Engineer: The starting design is a 68-residue minibinder against a bacterial Beta-Ig-H3/fasciclin protein.

Target: MPDLLDTAINAGCFTTLVDAINAASMAQALKTEGPFTVFAPTDEAFSKLPSGTVETLLENIPDLIAILRYHIIPDQIILAADIPQNQSLETSEGSSVKIQVSDDSIHINEAKVINTDVKADNGVIHVIDSVIIPQSMGKLLALN

Starting binder: SNSKLSEKEREELRKKIVANAEKLIKKGDDAALLAFLLFEVIEVGMKDEKLAKESLKEIKEIYKKVKN

How does it sit?

Analyst: The binder's second helix lays Leu34, Ala35, Leu38 and Phe39 against a hydrophobic patch around target Phe46. Its first helix meets target Ala23 and Met26, while its third covers target Val54, Leu58 and Ile61 and forms salt bridges with target Glu59. All structures and outcomes here are computed, with no affinity measured.

Engineer: With that design as the template, what does the binder edit A35S do?

Analyst: Ala35 rests on target Leu17 and Phe46. Predicted binding is essentially unchanged, so the template stays. Serine keeps only Phe46 and the pose shifts, suggesting some room for a small polar group.

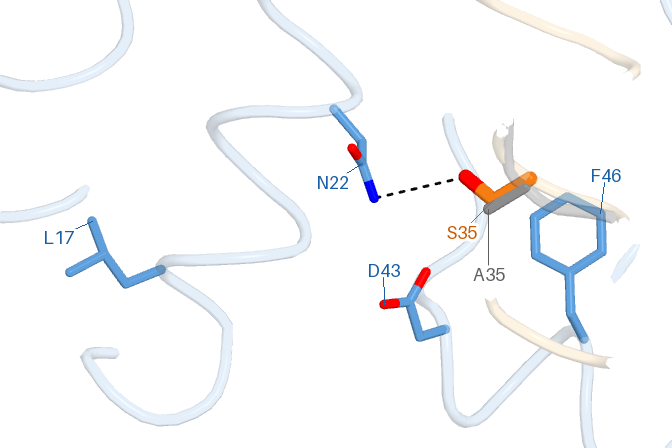
A35S near target Leu17 and Phe46, with the old side chain gray, the new one orange and target residues blue. Dashes in these pictures mark polar contacts in a single prediction; the text goes by what most predictions agree on, which may be fewer bonds.

Engineer: What about F39N?

Analyst: Phe39 lies against target Ile21, Pro41 and Phe46. The edit is predicted to be severely damaging and is dropped. No reliable binding arrangement emerges, probably because this pose depends on the ring to fill a hydrophobic space.

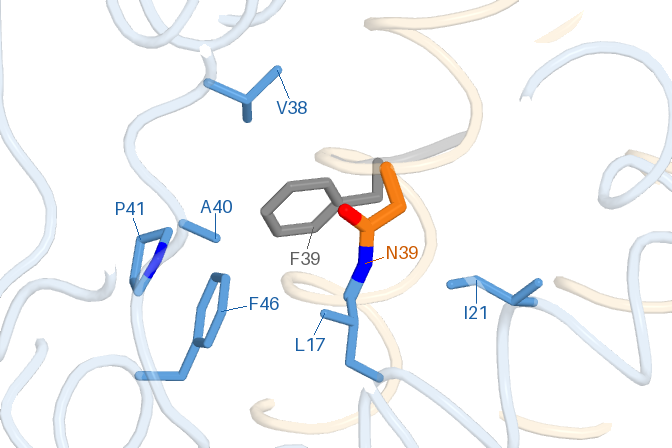
F39N with target Ile21, Pro41 and Phe46.

Engineer: And A32S, where the alanine touches target Thr16?

Analyst: It is predicted to be tolerated, without displacing the template. Serine makes no lasting target contact, so touching Thr16 seems dispensable.

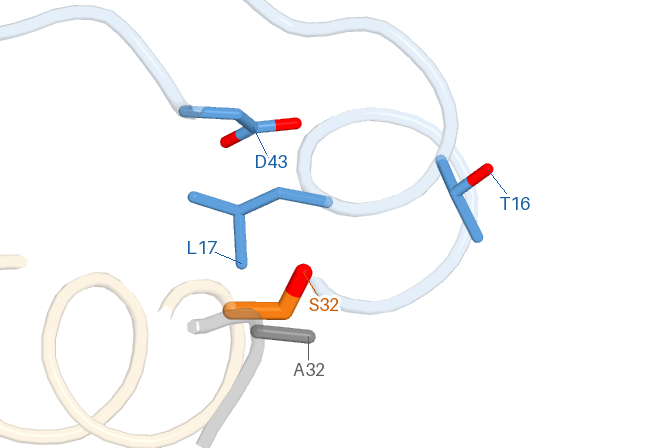
A32S beside target Thr16, Leu17 and Asp43.

Engineer: Suppose that alanine loses its side chain, with A32G?

Analyst: Predicted binding is improved, and this becomes the template. Glycine has no steady partner, but binder Leu56 gains target Ile65 and binder Lys60 packs against target Glu59, while binder residues 37 to 39 lose some contacts. Removing the side chain may let the helices settle differently.

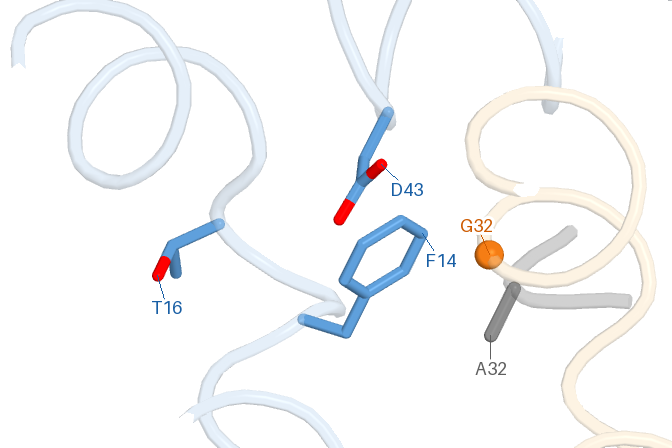
A32G with target Phe14, Thr16 and Asp43.

Engineer: How does A35L fare, replacing the alanine on target Leu17 and Phe46?

Analyst: Predicted binding hardly moves, and alanine stays. Like serine, leucine touches only Phe46, so the added bulk apparently finds nothing more to grip.

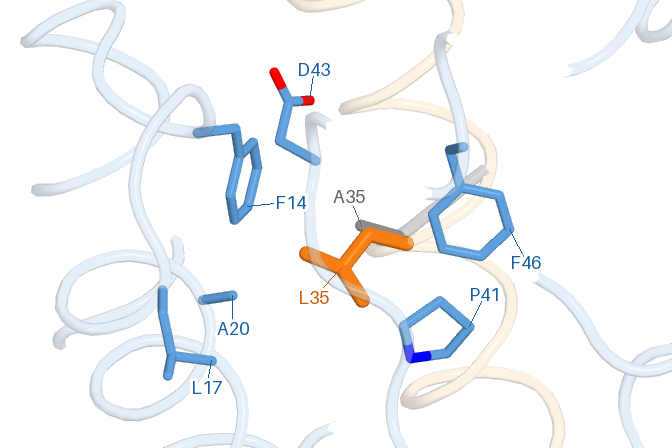
A35L among target Leu17, Pro41 and Phe46.

Engineer: What if A35S, V41I and K53V come together?

Analyst: Ala35 again starts on target Leu17 and Phe46, Val41 has no regular partner, and Lys53 leans on target Ile65. The set is predicted to stabilize the complex and is carried forward. Ser35 keeps Phe46, Ile41 reaches target Leu68, and Val53 grazes target Ile61 and Ile65. Extra hydrophobic packing is plausible, but no single edit can be credited.

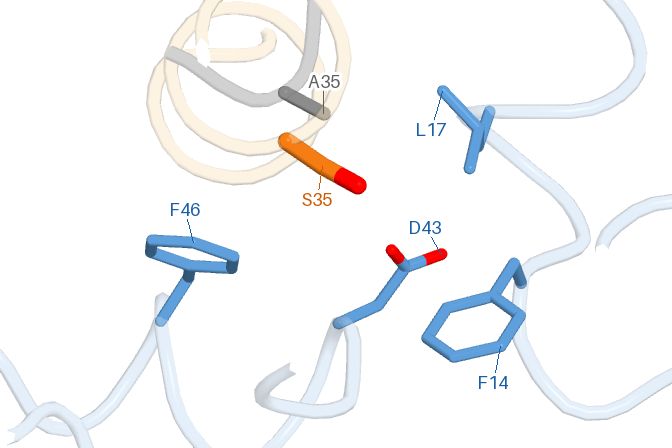
A35S with target Leu17, Asp43 and Phe46.

Engineer: What happens with E40L?

Analyst: Glu40 by now only brushes target Met26. The edit is predicted to be advantageous and joins the template. Leucine finds no consistent partner, though binder Leu5 gains target Leu30. Contacts explain little here; leucine may favor the helix or suit nonpolar surroundings better.

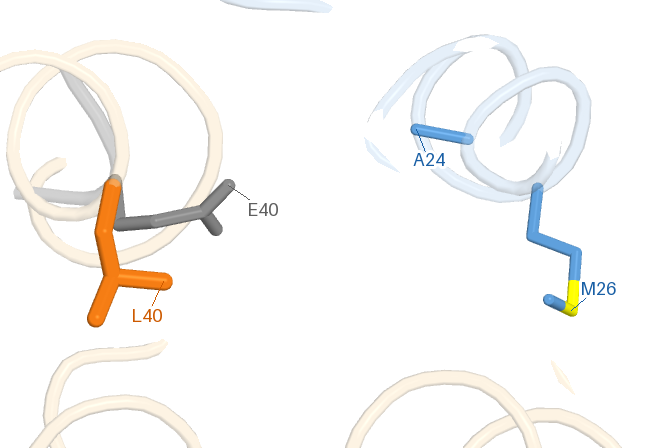
E40L near target Ala24 and Met26.

Engineer: Binder Ser3, in the opening loop, skims target Ala29 and Leu30. What does S3Y do?

Analyst: It leaves predicted binding about level and is not adopted. Tyrosine merely skims Leu30, and binder Met46 loses target Ser92. This loop position is probably too peripheral to use a ring.

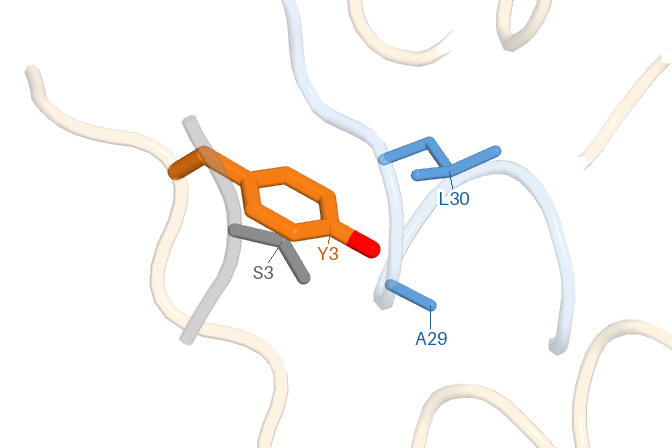
S3Y beside target Ala29 and Leu30.

Engineer: And Y63F?

Analyst: Tyr63 covers target Val54, Glu55 and Leu58, and hydrogen-bonds to Glu55. Predicted binding is unchanged, so tyrosine remains. Phenylalanine keeps the packing without the hydrogen bond, and binder Lys64 gains a salt bridge to target Glu59. The ring seems to matter more than the hydroxyl.

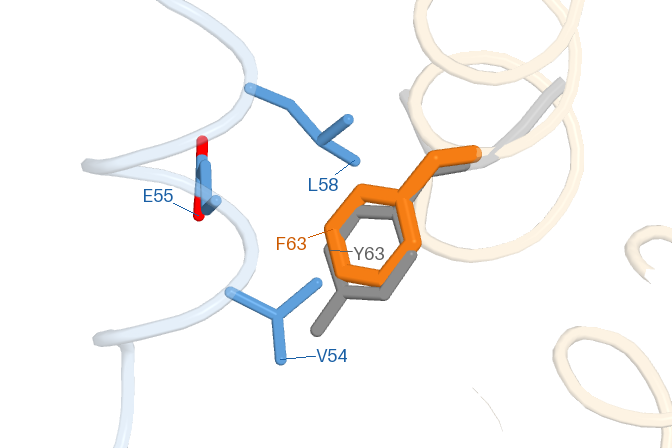
Y63F against target Val54, Glu55 and Leu58.

Engineer: How about K27E, S35G and L38F in one round?

Analyst: Lys27 has no steady target contact, Ser35 touches target Phe46, and Leu38 meets target Ala40 and Leu68. Together they are predicted to destabilize the complex and are discarded. Glu27 stays unengaged, Gly35 scarcely reaches Phe46, and Phe38 spreads across target Val38, Ala40, Pro41, Phe46, Leu68 and His71. Broader contact need not mean better fit: the ring may crowd the site, or glycine may loosen the helix.

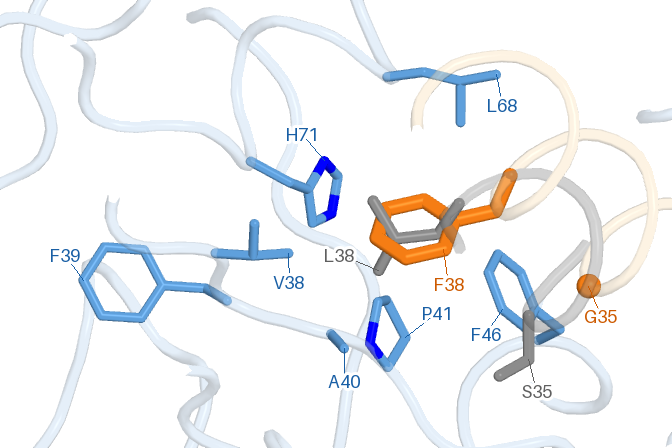
L38F and S35G with target Val38, Pro41, Phe46, Leu68 and His71.

Engineer: What comes of E12K, L34V and F39I?

Analyst: Glu12 touches target Met26, Leu34 sits on target Phe46 and Val54, and Phe39 now meets target Leu5, Ala8 and Leu17. Predicted binding is reduced, so the template holds. Lys12 and Val34 keep those partners, Ile39 meets target Leu17 and Ile21, and binder Val44 and Met46 lose contacts. Valine and isoleucine favor helices less than leucine does, which might contribute, but the edits cannot be separated.

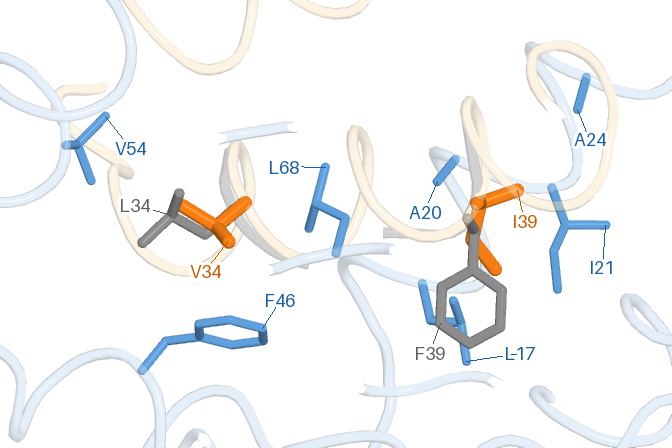
F39I and L34V with target Leu17, Ile21, Phe46 and Val54.

Engineer: Binder Asn20 lies against target Ala20. What about N20F?

Analyst: The swap is predicted to be tolerated, with no gain to carry forward. The ring lands on target Asp19 instead, a charged neighbor that likely offers little hydrophobic burial.

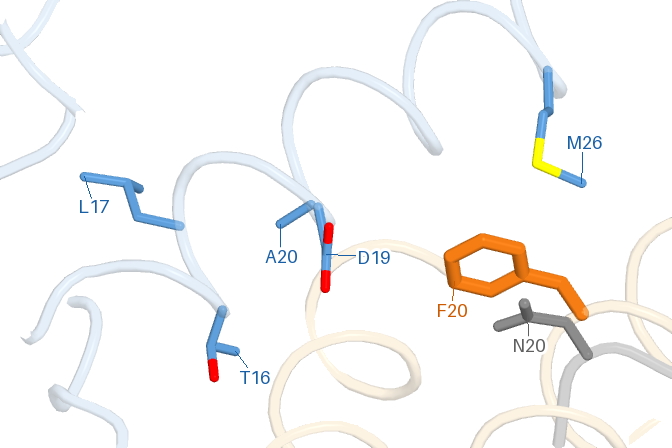
N20F near target Asp19 and Ala20.

Engineer: What does F39N do on the current template?

Analyst: Here Phe39 contacts target Leu5, Ala8 and Leu17, all different from its starting partners. This time predicted binding is improved, and Asn39 enters the template. It packs against target Phe14, binder Glu9 gains target Met26, and binder Lys47 hydrogen-bonds to the backbone of target Ala29. Binder Glu43 also leaves the like-charged target Asp3. The intervening edits seem to have moved position 39 to where the ring is no longer needed.

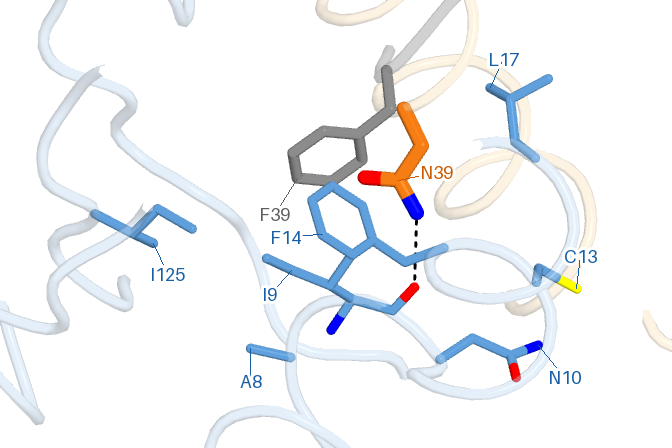
F39N among target Ala8, Phe14 and Leu17.

Engineer: And L40Q, when the leucine only just reaches target Leu17?

Analyst: That is predicted to be damaging, so leucine stays. Glutamine has no stable partner, the pose shifts, and the new contacts of binder Asn39 and Lys47 disappear. Leucine has now outdone both glutamate and glutamine, suggesting that being nonpolar matters beyond simply lacking a charge.

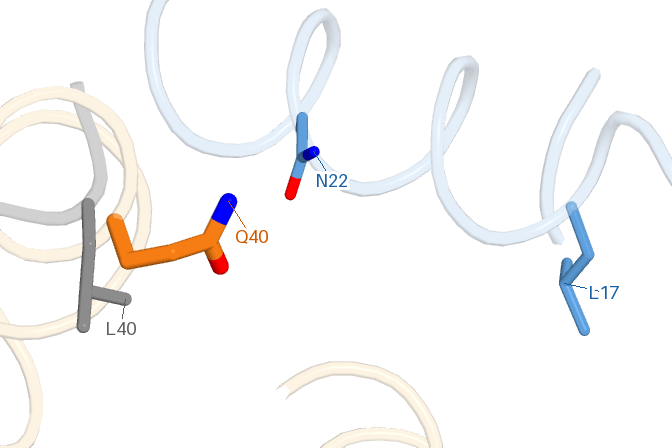
L40Q near target Leu17 and Asn22.

Engineer: What about N39V, replacing the residue on target Phe14?

Analyst: Predicted binding is about the same, and Asn39 is retained. Valine meets target Leu17 and Ala20 in a shifted pose. On this template, compact side chains of either polarity appear acceptable.

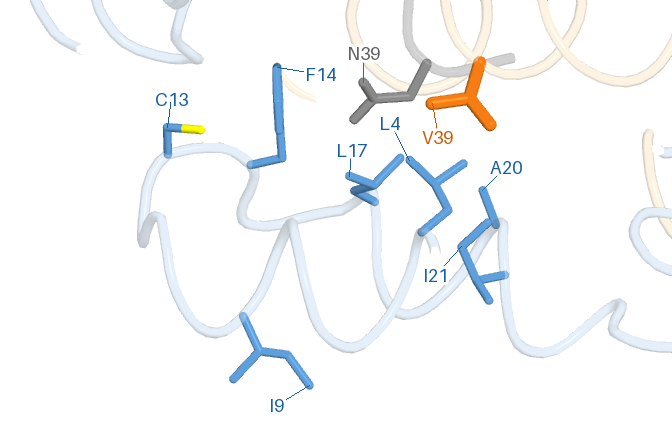
N39V with target Phe14, Leu17 and Ala20.

Engineer: How does K60L turn out?

Analyst: Lys60 packs along target Leu58 and Glu59 and forms a salt bridge with the glutamate. The edit is predicted to destabilize the complex and is left out. Leucine touches the same residues in a shifted pose but cannot pair with the charge, which probably accounts for the loss.

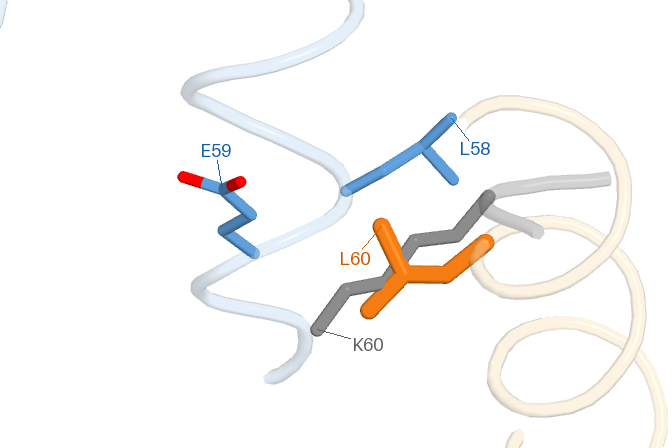
K60L beside target Leu58 and Glu59.

Engineer: What if I17L, L33W and I42M are combined?

Analyst: Ile17 and Leu33 lightly touch target Leu17 and Val54, respectively. Ile42 nestles against target Phe36, Val38 and Ile72, with a backbone hydrogen bond to target Thr32. Predicted binding is sharply reduced, and the set is dropped. The complex has no dependable pose. Losing the isoleucine's fit or forcing in tryptophan could be responsible, but neither is isolated.

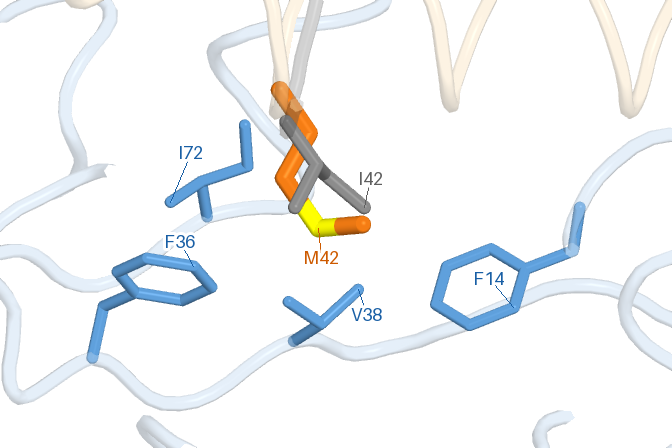
I42M laid onto the template's pose, with target Phe36, Val38 and Ile72.

Engineer: Binder Leu13 contacts target Ile21, Met26 and Leu30. What does L13I change?

Analyst: It is predicted to be tolerated, and the template stands. Isoleucine keeps only Met26, while binder Val44 picks up target Leu30, perhaps compensating.

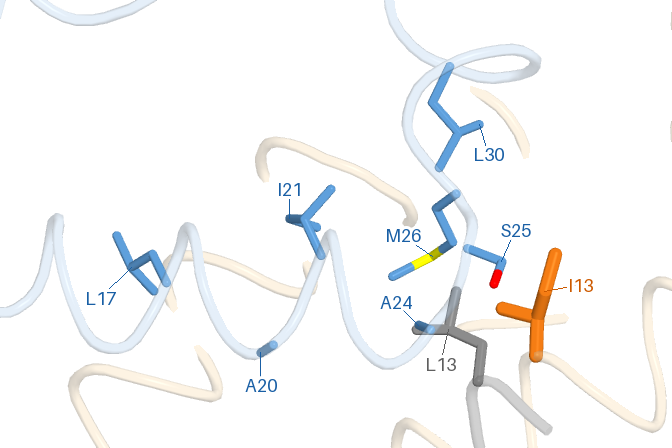
L13I with target Ile21, Met26 and Leu30.

Engineer: And L24R, where the leucine has no regular target partner?

Analyst: Predicted binding is unchanged, so it is not taken up. Arginine just grazes target Thr16 and Ala20, and binder Glu9 loses target Met26. The position probably lies too far toward the rim to matter much.

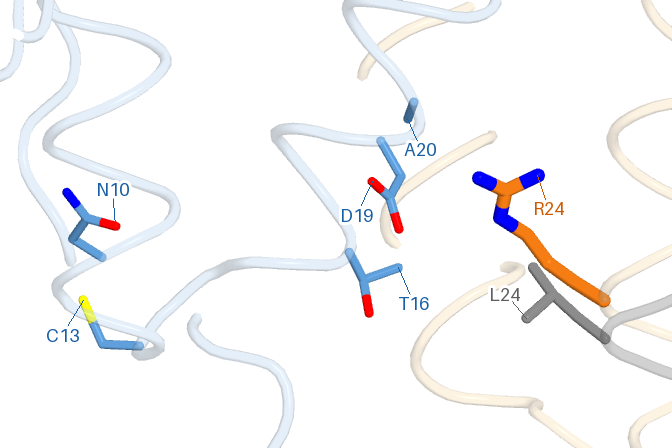
L24R near target Thr16, Asp19 and Ala20.

Engineer: Which design is best overall?

Analyst: The one carrying A32G, A35S, F39N, E40L, V41I and K53V. Its predicted binding is greatly improved over the start, and its interface is modelled with confidence.

Final binder: SNSKLSEKEREELRKKIVANAEKLIKKGDDAGLLSFLLNLIIEVGMKDEKLAVESLKEIKEIYKKVKN

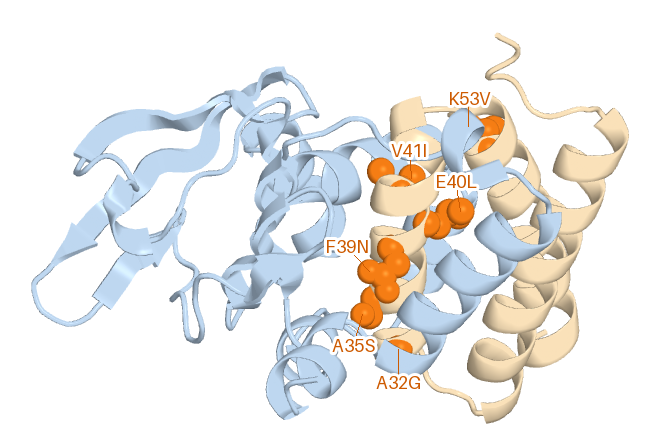
The final complex, with the target pale blue, the binder pale orange and side chains that differ from the start as orange spheres.

Engineer: So what does this target want from a binder?

Analyst: The predictions favor a broad hydrophobic face with charged partners at its edges. On the second helix, binder Leu34 covers target Phe46 and Val54, Leu38 and Ile41 meet target Leu68, and Ile42 fits against target Phe36, Val38 and Ile72. Binder Leu5 and Leu13 cover target Met26 and Leu30, Leu56 lies on target Ile61, Leu64 and Ile65, and either aromatic ring tried at binder position 63 serves target Val54 and Leu58. Binder Lys60 pairs with target Glu59, and binder Glu49 with target Arg69.

They also favor glycine at binder position 32 and leucine at 40, although neither makes much direct contact. Position 35 accepts alanine, serine or leucine. Position 39 depends on the pose, preferring phenylalanine to asparagine at the start and accepting asparagine or valine later.

The predictions argue against removing the charge at binder position 60 or putting a polar side chain at 40. Combined edits involving positions 34, 38 or 42 also fare poorly, though individual blame is uncertain, and larger side chains at peripheral positions 3, 20 and 24 bring no predicted gain.